The starting design is a 65-residue minibinder that lays two helices against a bacterial DUF1569 domain-containing protein.

Target sequence: MIGDLVQTYLFALKKAVQNPPYPQPNWGNMDFQNMIEHLKITFDMLFKDIKCVTPAEKLPRQQAFLRSDRAMPQNFKTPLLPQDPLPHKFENPAEAINQLEKSCDRYLTFWRENPEANVMNPIFGELDQEMWFRFHIKHLNHHFAQFSIVVENS

Starting binder sequence: DDDYTALLLFYIFDGAMQASARYELLYPDASEETVNEAVNQILKRRAKLFEAYDEADGDFFEDEQ

Folding the sequences together gives this model.
Amino acid sequence: MIGDLVQTYLFALKKAVQNPPYPQPNWGNMDFQNMIEHLKITFDMLFKDIKCVTPAEKLPRQQAFLRSDRAMPQNFKTPLLPQDPLPHKFENPAEAINQLEKSCDRYLTFWRENPEANVMNPIFGELDQEMWFRFHIKHLNHHFAQFSIVVENS
Amino acid sequence: DDDYTALLLFYIFDGAMQASARYELLYPDASEETVNEAVNQILKRRAKLFEAYDEADGDFFEDEQ
Repeated sequence: MIGDLVQTYLFALKKAVQNPPYPQPNWGNMDFQNMIEHLKITFDMLFKDIKCVTPAEKLPRQQAFLRSDRAMPQNFKTPLLPQDPLPHKFENPAEAINQLEKSCDRYLTFWRENPEANVMNPIFGELDQEMWFRFHIKHLNHHFAQFSIVVENS
Repeated sequence: DDDYTALLLFYIFDGAMQASARYELLYPDASEETVNEAVNQILKRRAKLFEAYDEADGDFFEDEQ
């Protein structure tokens, strides 16, 4: 089930918080809590009314990447778009994970109640539940790789 | 290069999420509609910057010499 997979990522984060020192980034300027808060914002994005910036003619190719099993490259860099870290919104990483879990629960509840919906993704266009899930899994894997966090599956 | 394009688009998405959070910190009384429009403008600006960098033969991947 999709919810079970999301829970494996959440469990890995909870385990990392319980076993300091916290994971350190292999690239970029985010600390561990910045990354958790970024993931929360990303799951909340489902509920924001943000228009797609990708030209319509490019969307089929971008969506084909989402359908693939290919992982994102891990050595991406650009000096043009450095991401300055935000100040921490939550008191500590454990609270940030708690808030991320709430956002994941809200996300999963939306799809359970609206299994046939299509929701605008600002980069990949109108996506159904499966395509939104593929988007999040690639994004989670990218940031988990950034912090060398291993997700244990059955 | 499909991986290159998809990674570029994810990077633009990540930047937009950071911008959304930063905007809400700066303008806590802003309506959701105002925040979303501001984020849309930041998305458009970032997409334009990436296109310009790509047209100037910018390198998006770490070089090994």

The binder's first helix supplies most of the interface. Its Leu9, Phe13 and Met17 rest on a largely nonpolar surface that includes target Ile41, Met45 and Ile123, while its Asp14 reaches a cluster of target histidines. The second helix runs along the target loop from Lys48 to Lys51, and the binder's tail lies against target Phe76. Every structure and every change in binding described here is computed, not measured.

## Step 1: Positions 3 and 14

Mutating binder aspartate 3 to tyrosine and aspartate 14 to glutamate raises predicted affinity. Position 3 trades a salt bridge with target Arg70 for packing against target Phe76. Glu14, one carbon longer than aspartate, keeps the hydrogen bonds to target His38, His139 and His143. The binder also shifts, gaining contact with target Gln62 and losing some at its tail. Neither mutation can be credited alone, and both are carried forward.

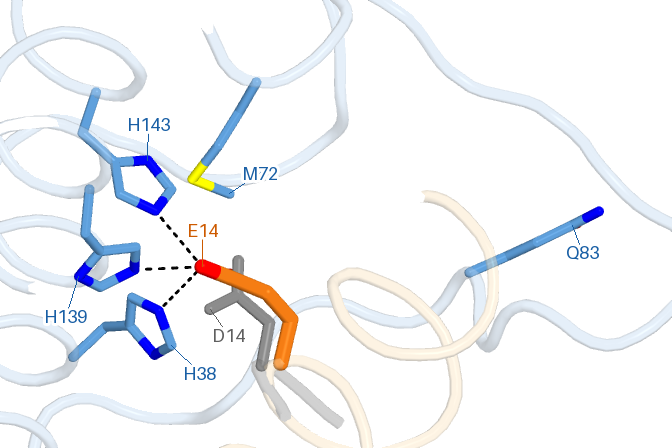
Binder aspartate 14 (gray) to glutamate (orange), with target residues including His38, His139 and His143 in blue. Dashes in these pictures mark polar contacts in a single prediction; the description keeps to bonds found in a majority of the models.

## Step 2: Position 18

Binder glutamine 18 becomes tyrosine, and predicted binding is stronger. The glutamine only grazes the target, whereas the tyrosine lies against target Pro82 and Leu86 and hydrogen-bonds to the backbone of Asp84. A broad ring with a polar tip seems well suited to this loop, which offers both nonpolar surface and an available backbone. Tyr18 is kept.

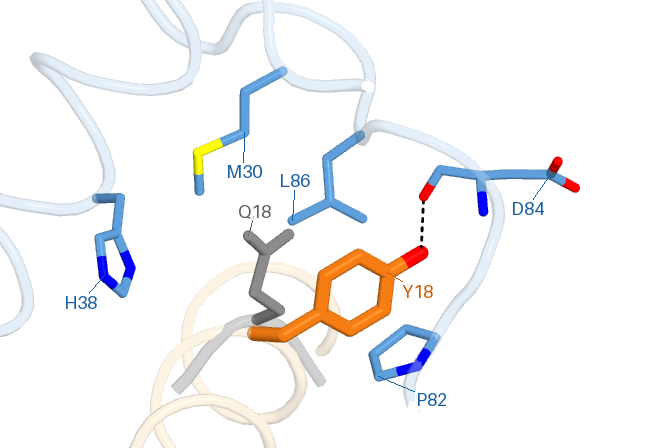
Binder glutamine 18 to tyrosine, beside target Pro82, Asp84 and Leu86.

## Step 3: Position 60

Changing binder phenylalanine 60 to glutamate leaves predicted affinity about the same. In the current pose, neither residue makes lasting contact with the target, which probably explains why such a drastic change of chemistry matters so little. Phe60 stays.

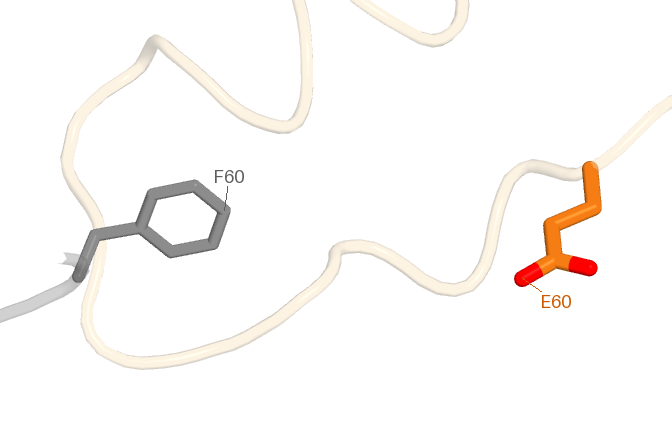
Binder phenylalanine 60 to glutamate, with the old binder overlaid on the new pose and no target residue near enough to draw.

## Step 4: Position 40

Predicted affinity falls sharply when binder asparagine 40 is mutated to alanine. Asn40 hydrogen-bonds to the backbone of target Asp49 and Lys51 and packs against Ile50 and Lys51. Alanine hardly reaches this loop, and the binder moves. The amide appears to anchor the second helix in a way a methyl group cannot, and Asn40 is retained.

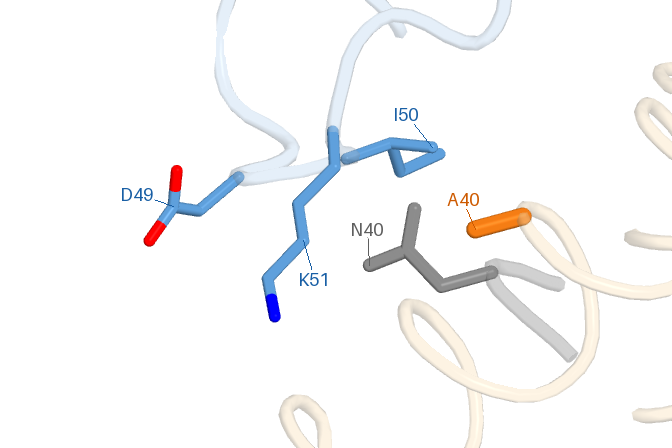
Binder asparagine 40 to alanine, next to target Asp49, Ile50 and Lys51.

## Step 5: Position 43

Binder leucine 43 to methionine is expected to make little difference. Leucine touches target Pro122, and the longer, more flexible methionine reaches Ile50 and Val53 as well. Extra contacts evidently do not guarantee stronger predicted binding. The best design so far keeps Leu43.

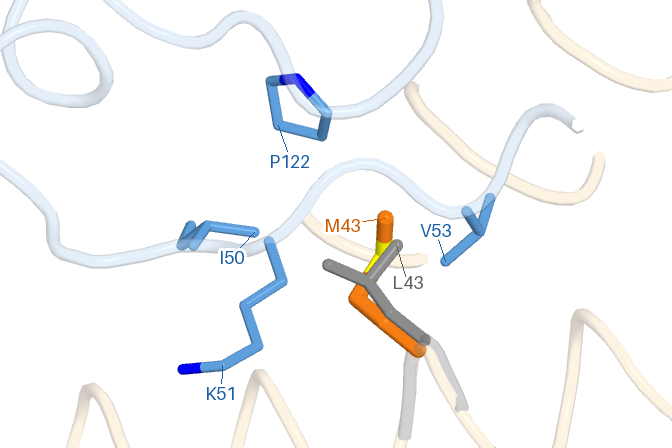
Binder leucine 43 to methionine, among target Ile50, Val53 and Pro122.

## Step 6: Positions 9 and 24

With binder leucine 9 changed to lysine and glutamate 24 to glutamine, predicted binding is much weaker. Leu9 sits among target Phe65, Met72, Ile123 and Phe124. Of these, lysine keeps only Ile123, and it hydrogen-bonds to target Gln62 in a shifted pose. Neutral Gln24 loses the salt bridges to target Lys48 and Lys89. Putting a charge in a hydrophobic patch and removing a well-paired one could both be costly, but their shares cannot be separated. Both mutations are dropped.

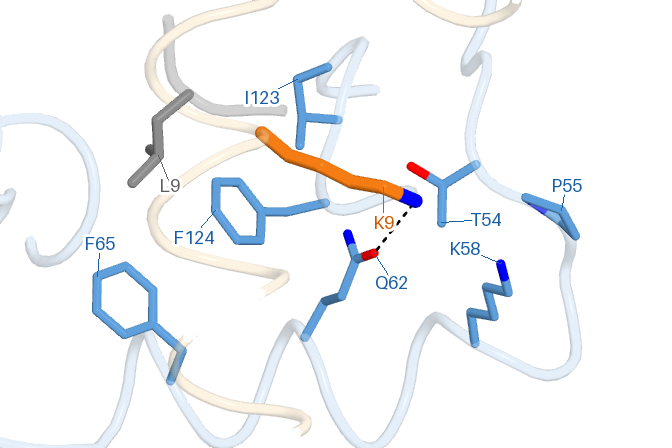
Binder leucine 9 to lysine, with target Gln62, Phe65, Ile123 and Phe124.

## Step 7: Position 47

Predicted affinity holds steady when binder alanine 47 becomes methionine. The larger side chain keeps the contact with target Val53 and adds Pro55, while binder Asp54 loses a salt bridge to target Lys58. The gains and losses may cancel, or may all be minor. Ala47 remains.

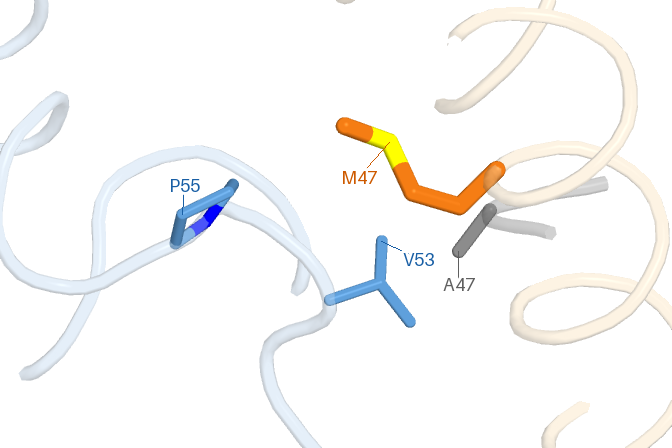
Binder alanine 47 to methionine, near target Val53 and Pro55.

## Step 8: Position 14

Mutating binder glutamate 14 to glutamine is expected to hurt binding. Glutamate hydrogen-bonds to target His38, His139 and His143, but glutamine holds only His38. The side chains are nearly the same size, so the likely cause is the exchange of a charged carboxylate for a neutral amide. Consistent with this, the original aspartate also engages the whole cluster. Glu14 stays.

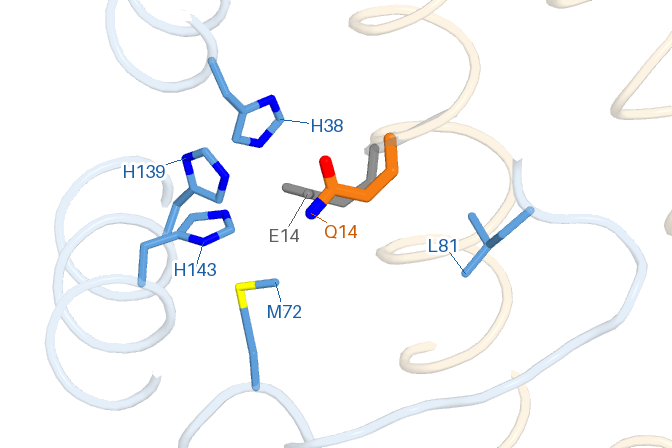
Binder glutamate 14 to glutamine, facing target His38, His139 and His143.

## Step 9: Position 13

Binder phenylalanine 13 goes to alanine, and predicted affinity falls steeply. The ring nestles among target Thr42, Met45, Ile123, Phe135 and His139. Without it, the binder cannot be placed reliably, so the alanine's contacts are unknown. Phe13 probably acts as a central hydrophobic anchor, and it is retained.

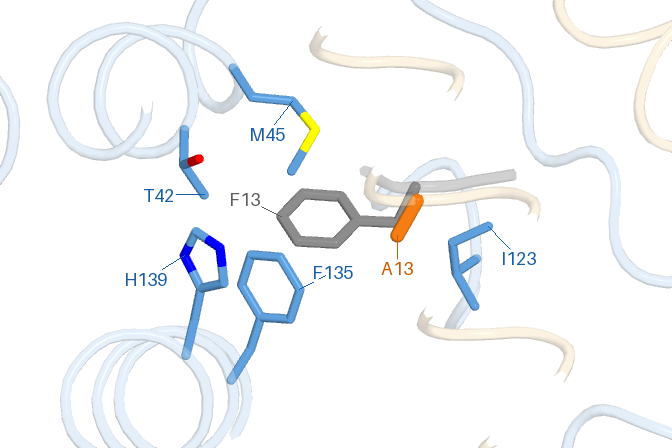
Binder phenylalanine 13 to alanine, with target Thr42, Met45, Ile123, Phe135 and His139.

## Step 10: Position 36

Binder asparagine 36 to aspartate is expected to help binding. Asparagine simply rests against target Lys48. Aspartate forms a salt bridge with that lysine, hydrogen-bonds to the backbone of target Asp49 and extends its packing to Asp49 and Ile50. Binder Ser20 also gains a hydrogen bond to target Lys48. Since the shape hardly changes, the added negative charge is the likely cause. Asp36 joins the best design so far.

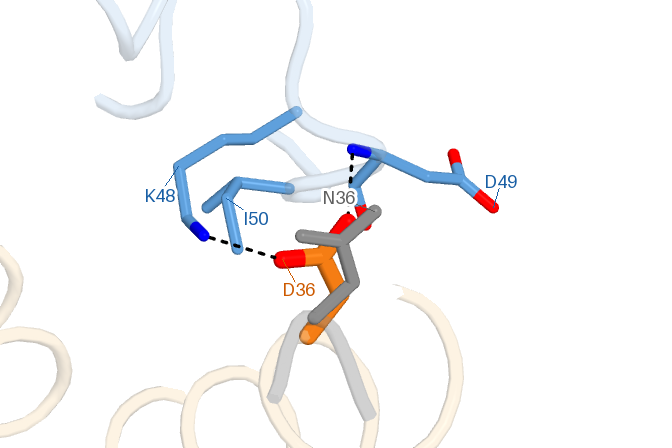
Binder asparagine 36 to aspartate, alongside target Lys48, Asp49 and Ile50.

## Step 11: Position 11

Predicted binding is weaker after binder tyrosine 11 is changed to serine. The tyrosine leans on target Leu80, whereas the small serine touches Phe76 instead. The pose shifts, and binder Tyr3 and Tyr4 lose their packing against the target. The large ring may help set how the first helix lies, and Tyr11 is kept.

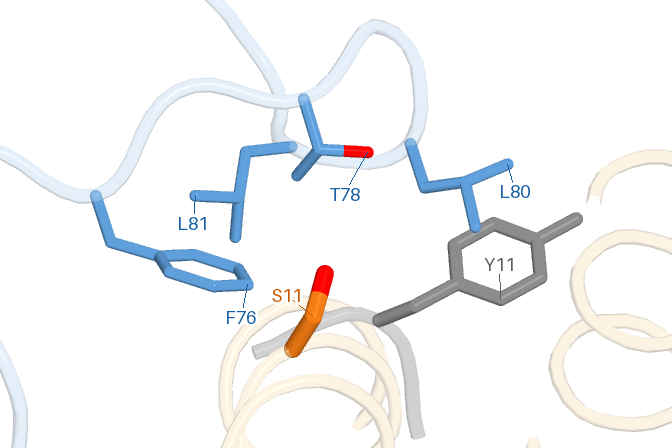
Binder tyrosine 11 to serine, near target Phe76, Thr78, Leu80 and Leu81.

## Step 12: Positions 12 and 53

Together, binder isoleucine 12 to leucine and tyrosine 53 to phenylalanine lower predicted affinity. Ile12 packs against target Val53 and Ile123, which the differently branched leucine only brushes. Binder position 53 has no persistent target contact with either ring. This points toward a poorer fit at position 12, although the paired change cannot establish it. Neither mutation is kept.

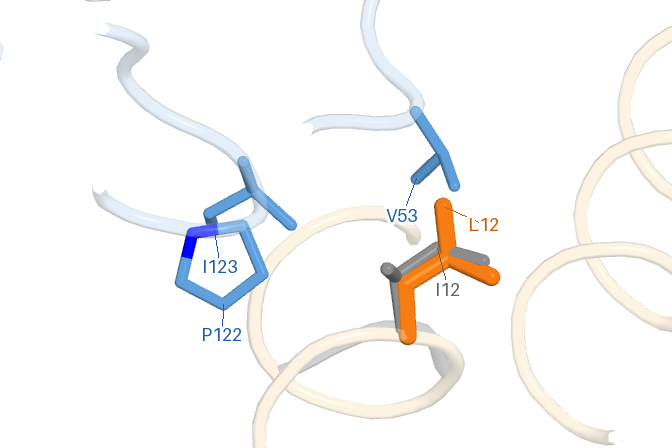
Binder isoleucine 12 to leucine, beside target Val53, Pro122 and Ile123.

## Step 13: Position 24

When binder glutamate 24 becomes valine, predicted affinity falls. The salt bridges to target Lys48 and Lys89 disappear, leaving only a glancing contact with Lys89. This single mutation suggests that the charge pairing matters in its own right, and may account for part of the loss in step 6. Glu24 stays.

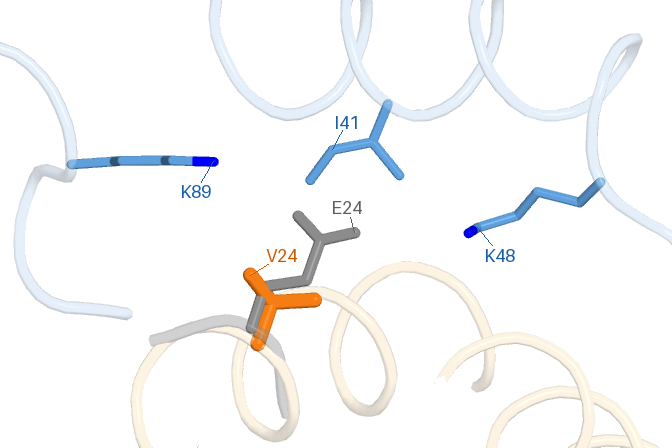
Binder glutamate 24 to valine, with target Ile41, Lys48 and Lys89.

## Step 14: Positions 8 and 17

Mutating binder leucine 8 to alanine and methionine 17 to histidine is expected to hurt binding greatly. Alanine gives up the leucine's contacts with target Gln62 and Ile123. Histidine still touches target Ile41, Thr42 and Met45, and even hydrogen-bonds to Thr42, but loses His38. Less nonpolar bulk at position 8, a rigid polar ring at position 17, or both could be responsible. The pair is discarded.

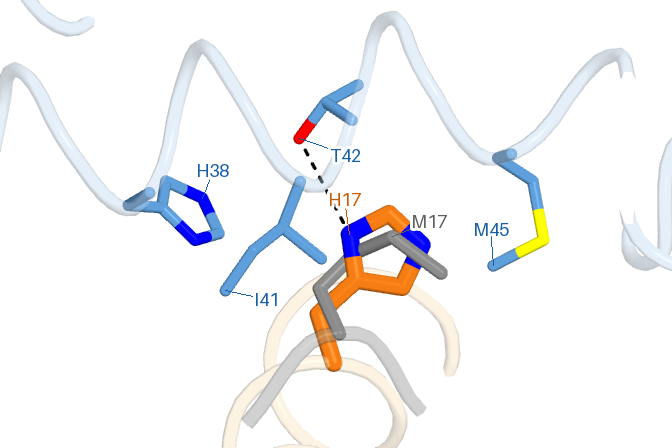
Binder methionine 17 to histidine, among target His38, Ile41, Thr42 and Met45.

## Step 15: Position 54

Binder aspartate 54 to asparagine weakens predicted binding. In the best design so far, the aspartate only skims target Lys58, and asparagine has no stable contact. Some packing along the first helix is also lost. Longer-range attraction to the lysine may play a part, but the contacts do not clearly explain the result. Asp54 remains.

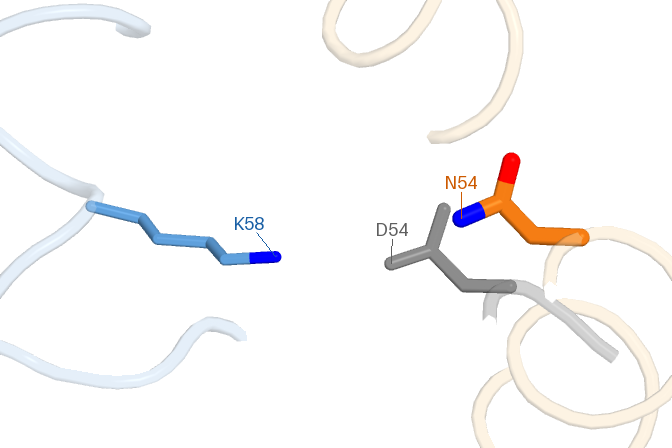
Binder aspartate 54 to asparagine, near target Lys58.

## Step 16: Position 61

Predicted binding is essentially unchanged when binder phenylalanine 61 becomes tyrosine. Phenylalanine touches target Leu80, while tyrosine finds no regular partner, suggesting that this tail contact contributes little. The mutation is not carried forward.

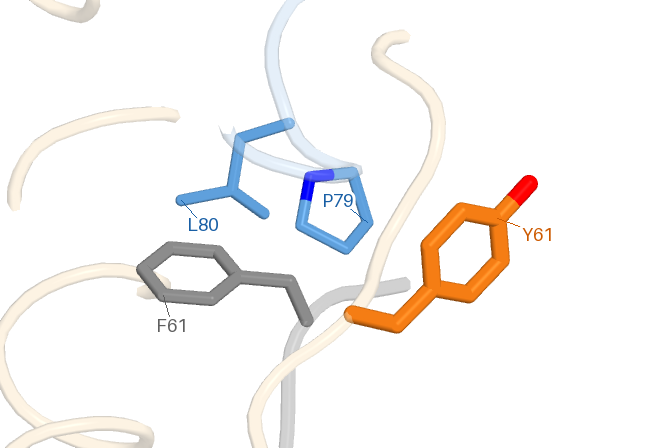
Binder phenylalanine 61 to tyrosine, beside target Pro79 and Leu80.

## Step 17: Position 61

Changing binder phenylalanine 61 to proline leaves predicted affinity about level. Proline removes the aromatic ring, restricts the backbone and loses the contact with target Leu80. Taken with the tyrosine result, this suggests a tolerant position. Phe61 stays.

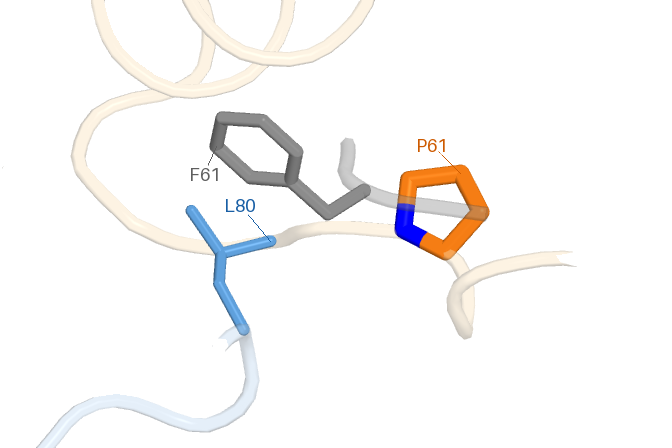
Binder phenylalanine 61 to proline, near target Leu80.

## The best design and what the target wants

The overall best design comes from step 10. It combines aspartate 3 to tyrosine, aspartate 14 to glutamate, glutamine 18 to tyrosine and asparagine 36 to aspartate. Its predicted binding is much stronger than that of the starting design, and its interface is modelled with confidence.

Final binder sequence: DDYYTALLLFYIFEGAMYASARYELLYPDASEETVDEAVNQILKRRAKLFEAYDEADGDFFEDEQ

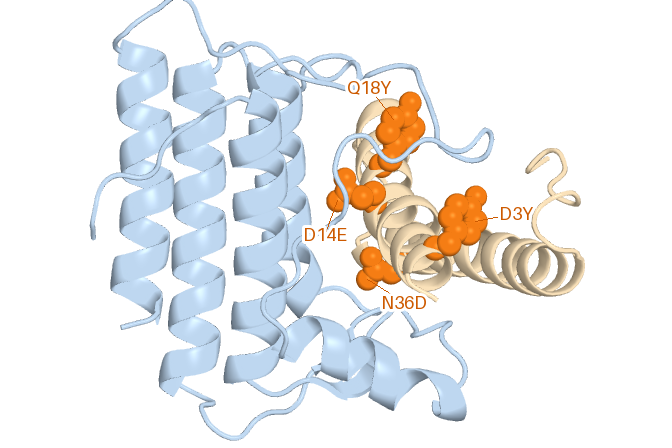
The whole final complex, with the target pale blue, the binder pale orange and the side chains that differ from the start as orange spheres.

The predictions favor a hydrophobic face on the binder's first helix, built around a large ring at position 13 against target Met45, Ile123 and Phe135. Binder Leu8, Leu9, Ile12 and Met17 complete that face, though the evidence for each comes from paired mutations. Tyrosines at binder positions 11 and 18 suit the target loop from Leu80 to Leu86.

Around this core, the predictions favor carboxylates at binder position 14 for the target histidines, at 24 for target Lys48 and Lys89, and at 36 for target Lys48. Binder position 40 calls for a side chain, such as asparagine, that can hydrogen-bond to the target backbone.

The substitutions tried at binder positions 43, 47, 60 and 61 offer no clear predicted gain. The changes the predictions argue against are shrinking binder Tyr11, Phe13 or Asn40, neutralizing Glu14, Glu24 or Asp54, and, less certainly, putting charged or polar side chains into the hydrophobic face.